# Side-chain swaps in a nanobody against AhpD

The target was the bacterial alkyl hydroperoxide reductase AhpD.

Target sequence: MGNSPAALNAYLAMSGALAEGDLKPADREAVYLAVSVGNGCQYCVSAHTVIAKKAGLLEEETLAVRRFESPDAKRAALLEFVRKVIAAKGFVADAEIEAVRTAGYSSGQIAEAVGYIGLATFSNLFNHVNDTELDFPAAKELES

Starting nanobody, numbered sequentially along the chain: EVQLVESGGGLVQAGGSLRLSCVASGISSPLPVAAWYRQPPGNERDWVATIANFGTLYADSVKGRFTVSRDNAKNTLYLQMNSLEPEDTATYYCWDFHLNIWGQGTLVTVSS

The predicted pose of the binder on its target:
């Protein structure tokens, strides 16, 4: 298995710093889970479904989040923004930023959401690279 | 609920080796980021090692002697402890980073 203390330190430091921010745990995990589905990381999806429930998402909501949706209208706006950021590689219009602000997220929380896209993507892509290079028979994560 | 159960502790002479296991249940995938901690008698828990798919980290006191690894098929985290010293005597705990949950611990005693 590939091993980099620097890579692990970077992940943990970023996660720790973002955990001190204003975005609520449920929003953080909703973003993380949605991004993980979008990046096709079944391992991450399975693990973060459990983590998201501990952060307060109901089972039904964890399924909606995988489609960048939520029964909570405020969170749904956040996930729509996240979806657009991913699809456009960050090249979103001012109107799209204003939509998430109007839904009730501060500029700081929006910045933190982008941070969680990065954090999730880091682990998603690294797991893909490791799995490709170390493709041994291992338990696959379940899809839902 | 996710549960962590450590095993493999026991009495060993200085210079010896021991392998600890931590089995995770209630989750179908391996823990993304997990760690070993230890609590010497009468002291605070000390960090030992952390493992994720993209790397491992070790406390200076165990580098070169301890190796953390995992078996994804068994959803099990391992700590291979070599060249044990009396100061390694402690209860060893498995910990999940994201869930912030601990196992019950397994006692390792290293005799002179």
């Amino acid at each position: 298995m590939g091993n980099s203390p620097a890579a692990l330190n970077a992940y943990l430091a970023m996660s720790g710093a973002l955990a001190e921010g204003d975005l609520k745990p449920a929003d953080r995990e909703a973003v993380y889970l949605a991004v993980s589905v979008g990046n096709g990381c079944q391992y991450c999806v399975s693990a973060h479904t459990v983590i998201a429930k501990k952060a307060g998402l109901l089972e039904e909501e964890t399924l909606a989040v995988r489609r960048f949706e939520s029964p909570d209208a405020k969170r749904a706006a956040l996930l729509e923004f996240v979806r657009k950021v991913i699809a456009a590689k960050g090249f979103v219009a001012d109107a799209e930023i204003e939509a998430v602000r109007t839904a009730g997220y501060s500029s700081g929380q929006i910045a933190e959401a982008v941070g969680y896209i990065g954090l999730a993507t880091f682990s998603n892509l690294f797991n893909h690279v490791n799995d490709t290079e170390l493709d041994f028979p291992a338990a696959k994560e379940l899809e839902s | 609920e996710v549960q962590l159960v450590e095993s493999g502790g026991g009495l060993v002479q200085a210079g010896g080796s021991l392998r600890l296991s931590c089995v995770a249940s209630g989750i179908s995938s391996p823990l993304p980021v997990a760690a070993w901690y230890r609590q010497p008698p009468g002291n605070e828990r000390d960090w030992v090692a952390t493992i994720a798919n993209f790397g491992t980290l070790y406390a200076d006191s165990v580098k070169g002697r301890f190796t953390v690894s995992r078996d994804n098929a068994k959803n099990t985290l391992y700590l291979q402890m070599n060249s044990l010293e009396p100061e390694d005597t402690a209860t060893y705990y498995c910990w999940d980073f994201h869930l912030n949950i601990w196992g019950q611990g397994t006692l390792v005693t290293v005799s002179s």

All structures and binding outcomes here are computed predictions, with no experiment behind them.

## 1. F54M

F54M left the nanobody an about equally good binder in the prediction. In CDR2, phenylalanine had rested against target A7, L8, Y11, F122, S123 and F126. Methionine lost A7 and F122 but kept the rest, along with a backbone hydrogen bond to target S4. This mostly hydrophobic pocket apparently did not require a ring. The starting design remained the parent sequence.

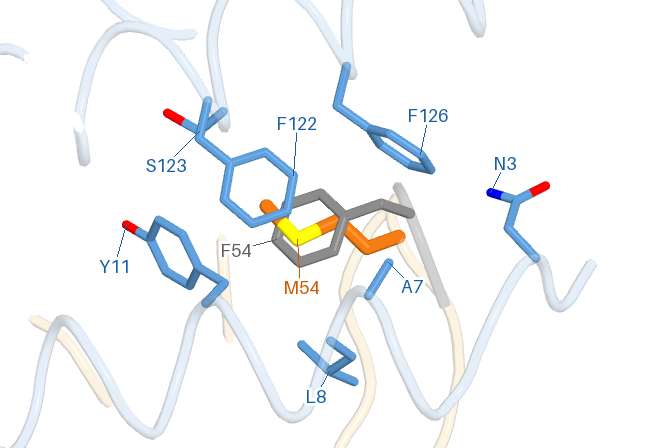
F54M near target L8, Y11 and F126, with the old side chain gray, the new one orange and target residues blue. Here and below, any dashes link polar atoms that lie close in one sampled model; some don't hold up in repeat predictions, and the text doesn't count them.

## 2. F97Y

With F97Y, predicted affinity went up. This CDR3 ring still lay against target L12 and S15, and tyrosine added a hydrogen bond to S15, although binder V33 lost touch with target Y11. A ring bearing a hydroxyl probably suits this pairing of greasy and polar neighbors. F97Y entered the parent sequence.

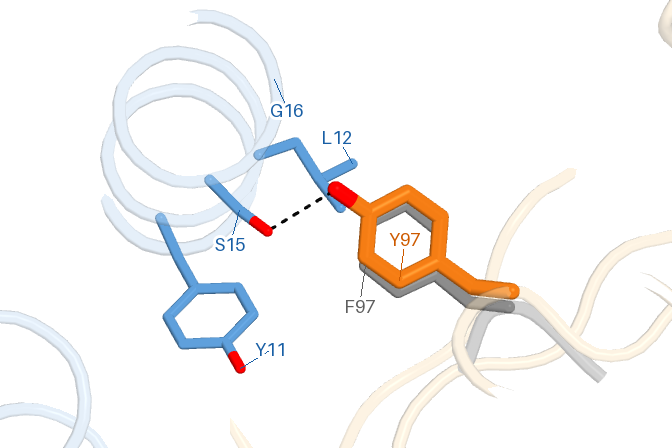
F97Y beside target L12 and S15.

## 3. S29F, N53P, Y97K

In the S29F, N53P and Y97K variant, modelled binding was weaker than in the parent sequence. In CDR1, F29 reached beyond target S46 to A47 and V50. However, P53 gave up asparagine's hydrogen bond to target N127, making a backbone bond to N130 instead, and K97 kept the bond to target S15 with less packing. No single swap could be blamed, and none was kept.

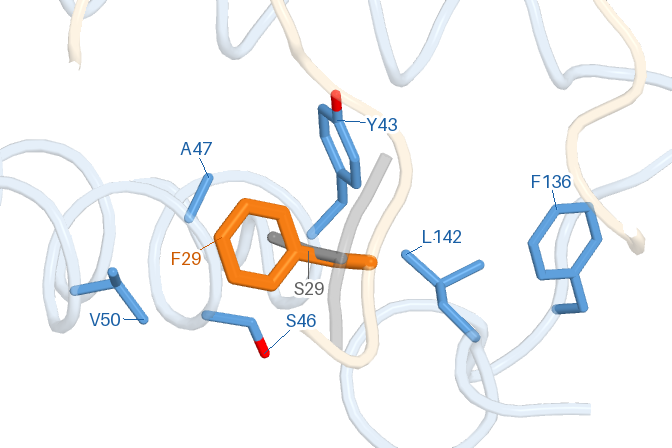
S29F near target S46, A47 and V50.

## 4. A52L, N53T, G55A

Together, the CDR2 swaps A52L, N53T and G55A sharply decreased predicted affinity, and no reliable complex emerged. Binder A52 had touched target L8, N53 had bonded to target N127, and G55 had skimmed the target's N-terminal stretch. Enlarging two small residues may have crowded the loop. All three were dropped.

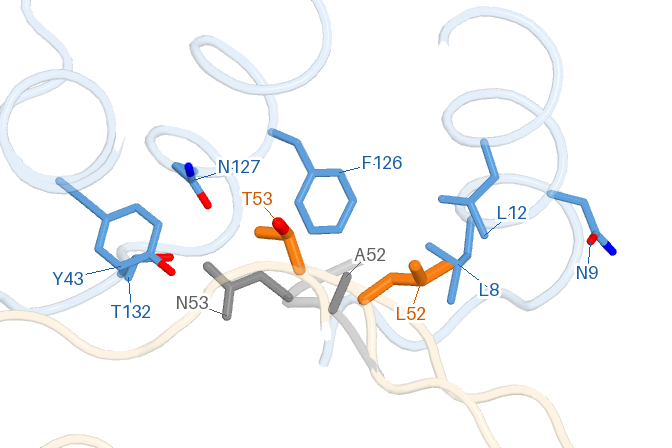
N53T and A52L laid onto the earlier design's pose, near target L8, F126 and N127.

## 5. Y97H

The binder with Y97H was predicted to underperform the parent sequence. Histidine kept the hydrogen bond to target S15 but no longer packed against L12 or S15, and small gains elsewhere did not compensate. The bond alone was evidently insufficient without the larger ring's coverage. Tyrosine stayed.

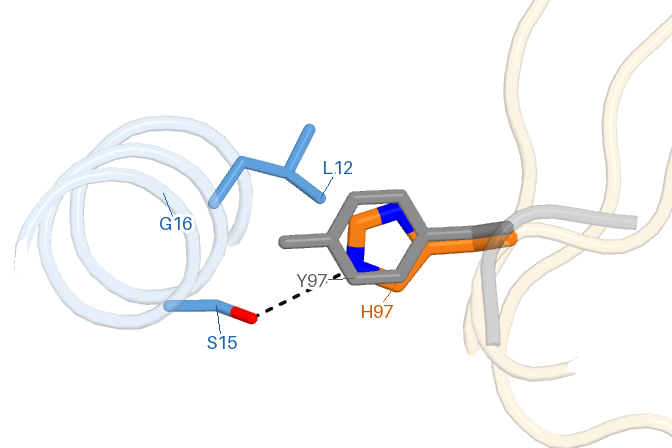
Y97H beside target L12, S15 and G16.

## 6. S29A

S29A left computed binding about where it was. Serine had touched target S46, whereas alanine touched target F136. Trading one small contact for another suggested that the serine hydroxyl contributed little. The swap was not carried forward.

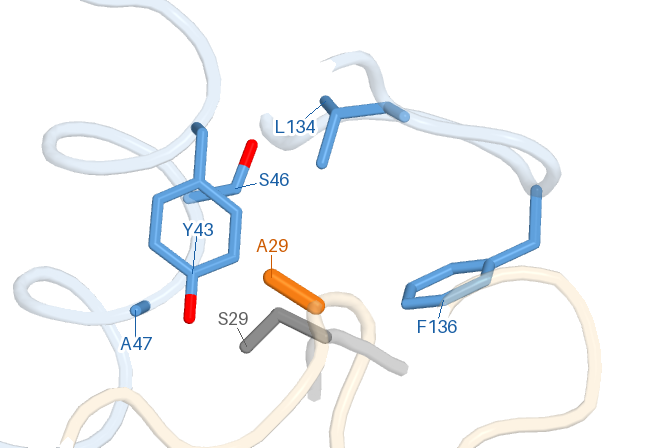
S29A near target S46 and F136.

## 7. Y97K

For Y97K alone, predicted affinity fell steeply, leaving no trustworthy binding arrangement. A flexible, charged lysine was probably a poor substitute for a ring lying on target L12 and S15. Why it had fared less badly alongside the other swaps in variant 3 was unclear. The parent sequence kept tyrosine.

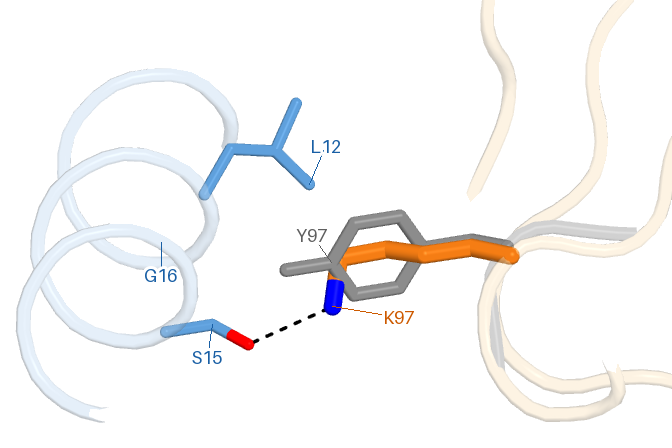
Y97K near target L12 and S15.

## 8. S29F, H98Y

In the S29F and H98Y variant, the modelled bond with the target was stronger than in the parent sequence. F29 spread across target Y43, S46, A47 and V50, while binder I27 lost V50. In CDR3, Y98 preserved histidine's hydrogen bond to target Y11 and its packing on H48 and I51. It also packed against Y11 and bonded to target Y32, plausibly thanks to its longer reach. Either swap could have driven the gain, and both joined the parent sequence.

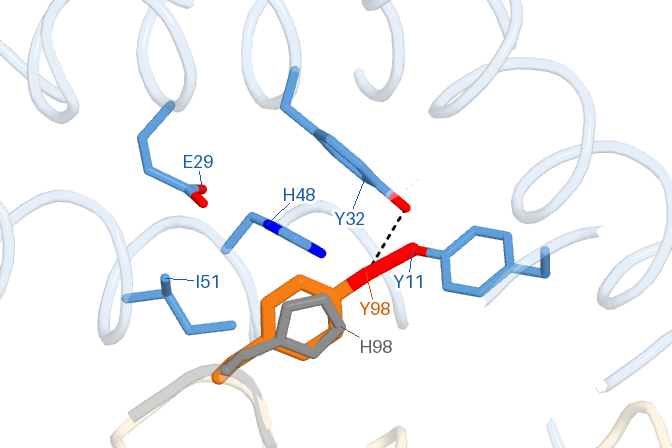
H98Y among target Y11, Y32, H48 and I51.

## 9. L31I, G55S

The L31I and G55S changes decreased the binder's expected affinity. Residue 31 in CDR1 only grazed target Y43 either way. S55 packed against target N3, S4 and L8 and bonded to the S4 backbone, while binder F54 shifted its backbone bond from S4 to N3. These added contacts did not explain the decline, though losing glycine may have strained the loop. Neither swap was kept.

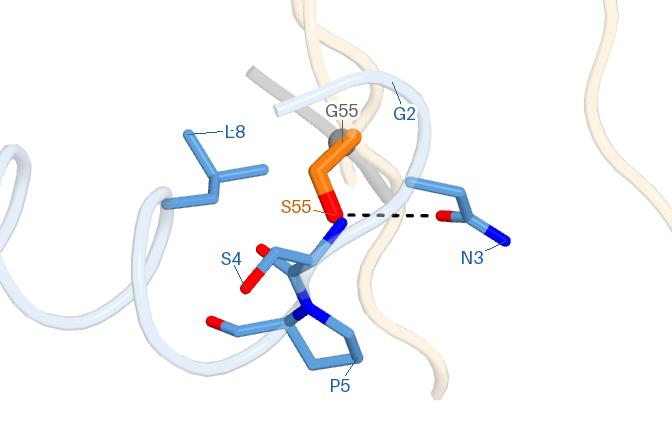
G55S beside target N3, S4 and L8.

## 10. T56F, Y97N, Y98W

The binder with T56F, Y97N and Y98W fell short of the parent sequence in the prediction. In CDR2, F56 traded a side-chain hydrogen bond to target N3 for packing on M1 and N3. N97 scarcely reached target L12 and S15. W98 kept its bond to target Y11 and gained A47, but lost the bond to Y32. Vacating the L12 patch was one plausible cost, and the variant was set aside.

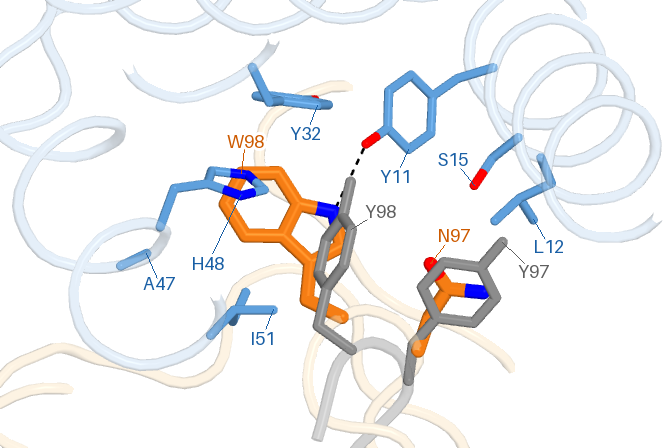
Y98W and Y97N near target Y11, L12, S15, Y32 and H48.

## 11. P32D, F54W, Y97M

P32D, F54W and Y97M left a far weaker predicted binder with no dependable placement. Aspartate brought charge where CDR1's proline had rested on target Y43 and A47. Tryptophan may have overfilled the pocket around target L8 and F126, and methionine removed the hydroxyl-bearing ring beside target S15. All were discarded.

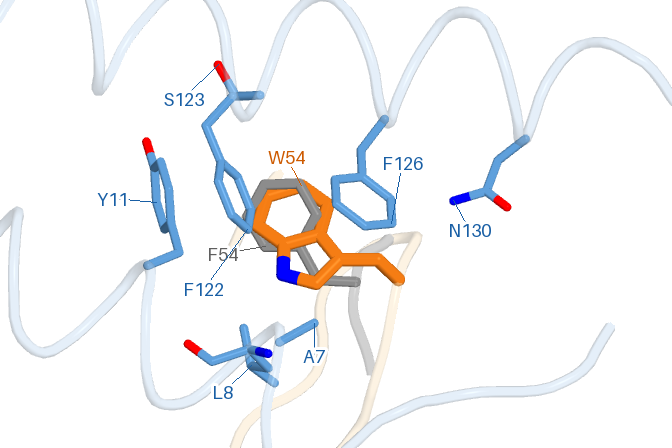
F54W near target L8, Y11, F122 and F126.

## 12. A52G, Y98Q, L99Y

With A52G, Y98Q and L99Y, computed affinity dropped heavily, and the complex was too uncertain to interpret. The swaps removed the methyl touching target L8, the ring bonded to target Y11 and Y32, and the CDR3 leucine resting on target I51. Disturbing both loops may have cost too much packing. The parent sequence stood.

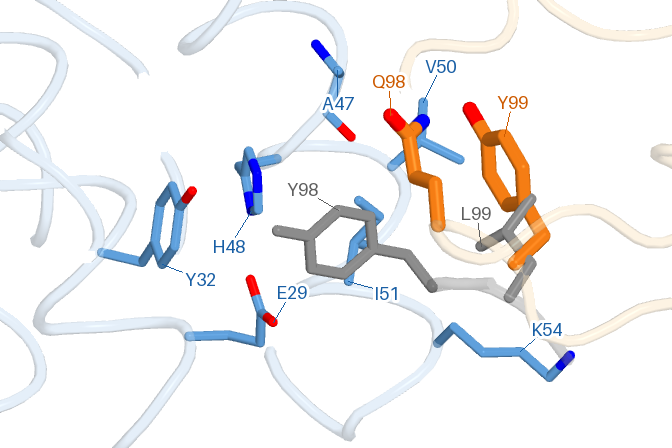
Y98Q and L99Y laid onto the earlier design's pose, near target Y32, H48, I51 and K54.

## 13. T56I, Y98V

In the T56I and Y98V variant, predicted binding was much weaker than in the parent sequence. I56 kept the backbone bond to target N3 and replaced the side-chain bond with packing. V98 retained only target I51, losing H48 and both hydrogen bonds to Y11 and Y32. The short, nonpolar valine looked the likelier cause, though it was not tested alone. Neither swap was adopted.

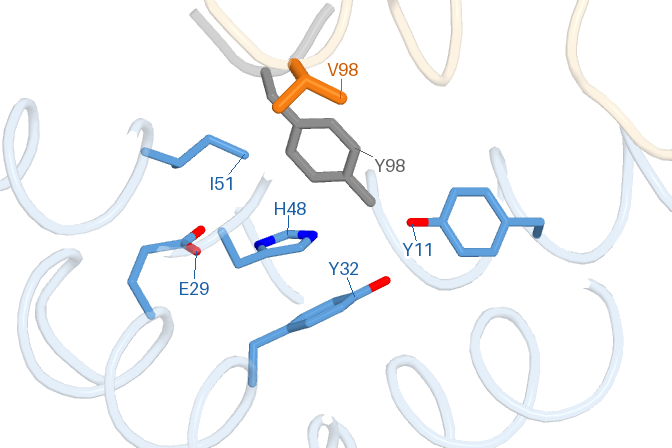
Y98V near target Y11, Y32, H48 and I51.

## 14. G55D, L99R

G55D and L99R greatly decreased the binder's modelled affinity, and no convincing arrangement was found. Aspartate added bulk and charge close to target S4 and L8. Arginine replaced the leucine on target I51 and may have been repelled by nearby target K54. Both were dropped.

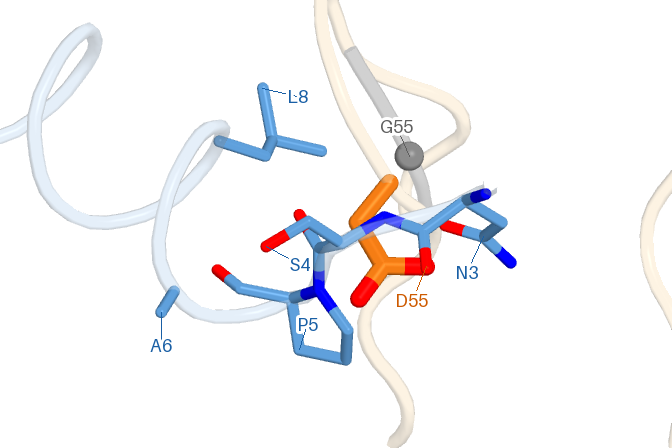
G55D laid onto the earlier design's pose, beside target N3, S4 and L8.

## 15. N53F, F54L, Y98L

The binder with N53F, F54L and Y98L was predicted to trail the parent sequence badly, with no credible complex. The side chains of F53 and L98 could not make the former hydrogen bonds to target N127, Y11 and Y32. Those losses seemed a likelier cause than L54, since methionine had been tolerated there. The parent sequence was unchanged.

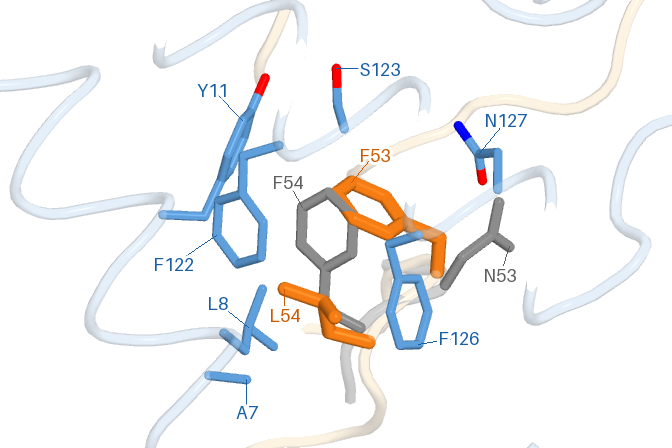
F54L and N53F near target L8, Y11, F126 and N127.

## 16. P30L, F54I, T56I

P30L, F54I and T56I left the nanobody a stronger predicted binder. L30 kept the backbone bond to target Y43 but lost proline's packing there. Its neighbor L31 now settled against target A47 and I51, and binder I27 regained target V50. I54 held target A7, L8, Y11 and F126, giving up F122, S123 and the backbone bond to S4. I56 packed on target N3, while binder Y98 lost its packing on Y11.

Removing proline may have let CDR1 sit more snugly, but no swap was isolated. All three entered the parent sequence.

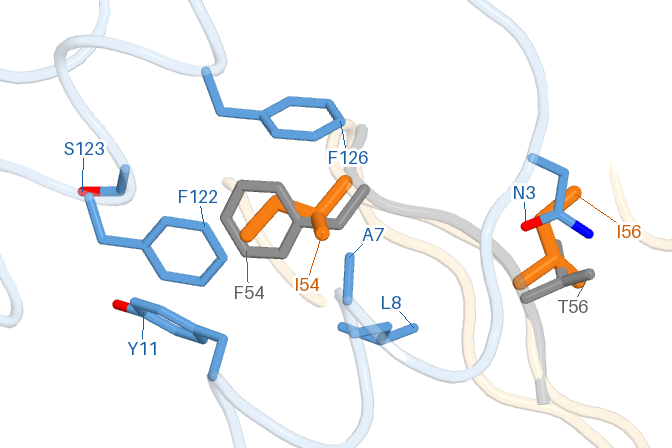
F54I and T56I near target N3, A7, L8, Y11 and F126.

## 17. S28I, L31I, I54R

For S28I, L31I and I54R, predicted affinity plunged, and the binder's position became unreliable. In CDR1, S28 had only brushed target F136 and E141, while L31 had packed on target A47 and I51. Putting arginine into the hydrophobic pocket around target L8 and F126 was the most obvious suspect. None was retained.

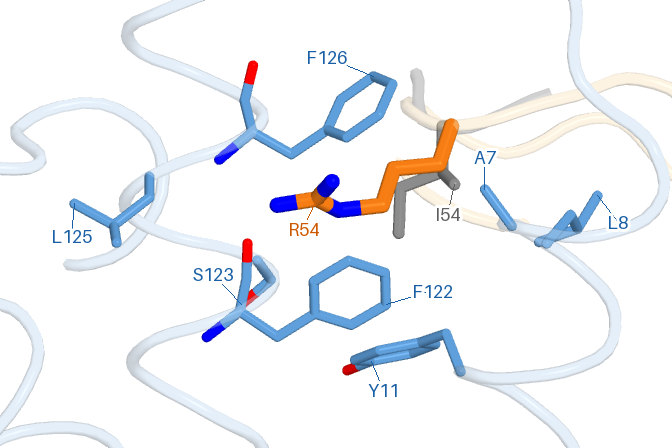
I54R laid onto the earlier design's pose, near target L8, Y11 and F126.

## 18. I54M, G55N, Y97R

In the I54M, G55N and Y97R variant, computed binding was far weaker than in the parent sequence, again without a dependable complex. Methionine had been acceptable in variant 1, which pointed toward the other swaps. Asparagine may have crowded target S4 and L8, while arginine, like lysine earlier, replaced the ring on target L12 with a charged chain. All three were discarded.

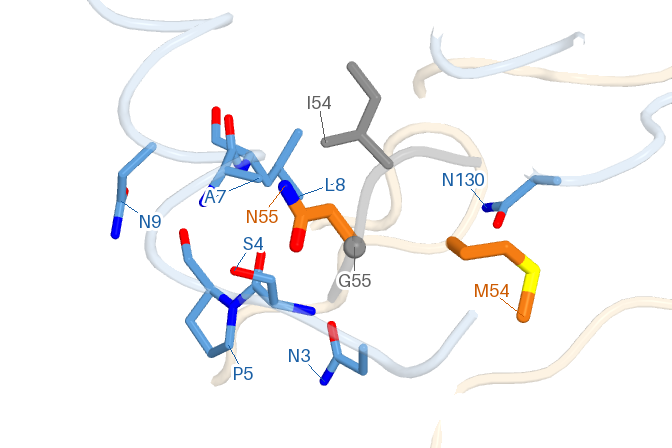
I54M and G55N laid onto the earlier design's pose, near target N3, S4 and L8.

## The final design

Variant 16 was the best overall, carrying S29F, P30L, F54I, T56I, F97Y and H98Y. It was predicted to bind far better than the starting nanobody, although confidence in its interface was only moderate.

Final sequence: EVQLVESGGGLVQAGGSLRLSCVASGISFLLPVAAWYRQPPGNERDWVATIANIGILYADSVKGRFTVSRDNAKNTLYLQMNSLEPEDTATYYCWDYYLNIWGQGTLVTVSS

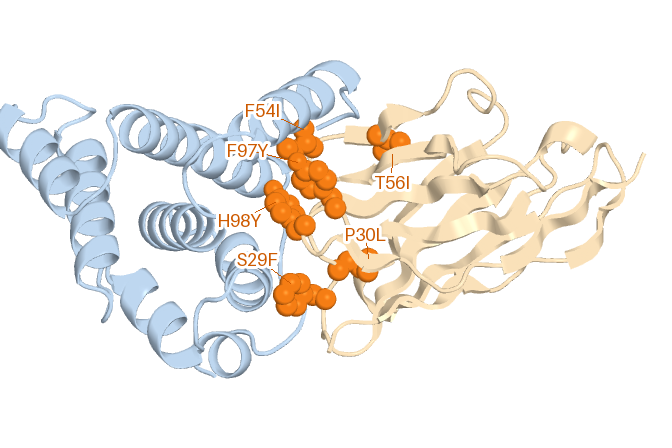
The whole final complex, with the target pale blue, the binder pale orange and side chains that differ from the start as orange spheres.

## What this target wants

In CDR3, the predictions favored rings that both pack and hydrogen-bond. Tyrosine at binder position 97, covering target L12 and bonding to S15, was the only single swap that improved predicted binding. Tyrosine at 98 suited target Y11, H48 and I51, with L99 alongside on target I51 and K54.

In CDR2, they favored a hydrophobic residue at 54 for the pocket lined by target A7, L8, Y11 and F126, where phenylalanine, methionine and isoleucine all served in some variant. The best design kept N53 for its bond to target N127, A52 and L57 against target L8, and glycine at 55. Every variant replacing that glycine fared worse, though always with other swaps present.

In CDR1, the favored design laid hydrophobic I27, F29, L31 and P32 along the target helix from Y43 to I51, with backbone hydrogen bonds to Y43.

The predictions argued against giving up tyrosine at binder position 97. More tentatively, since the evidence came from combined swaps, they disfavored small or aliphatic residues at 98, losing N53, and adding charge at 32, 54, 55 or 99.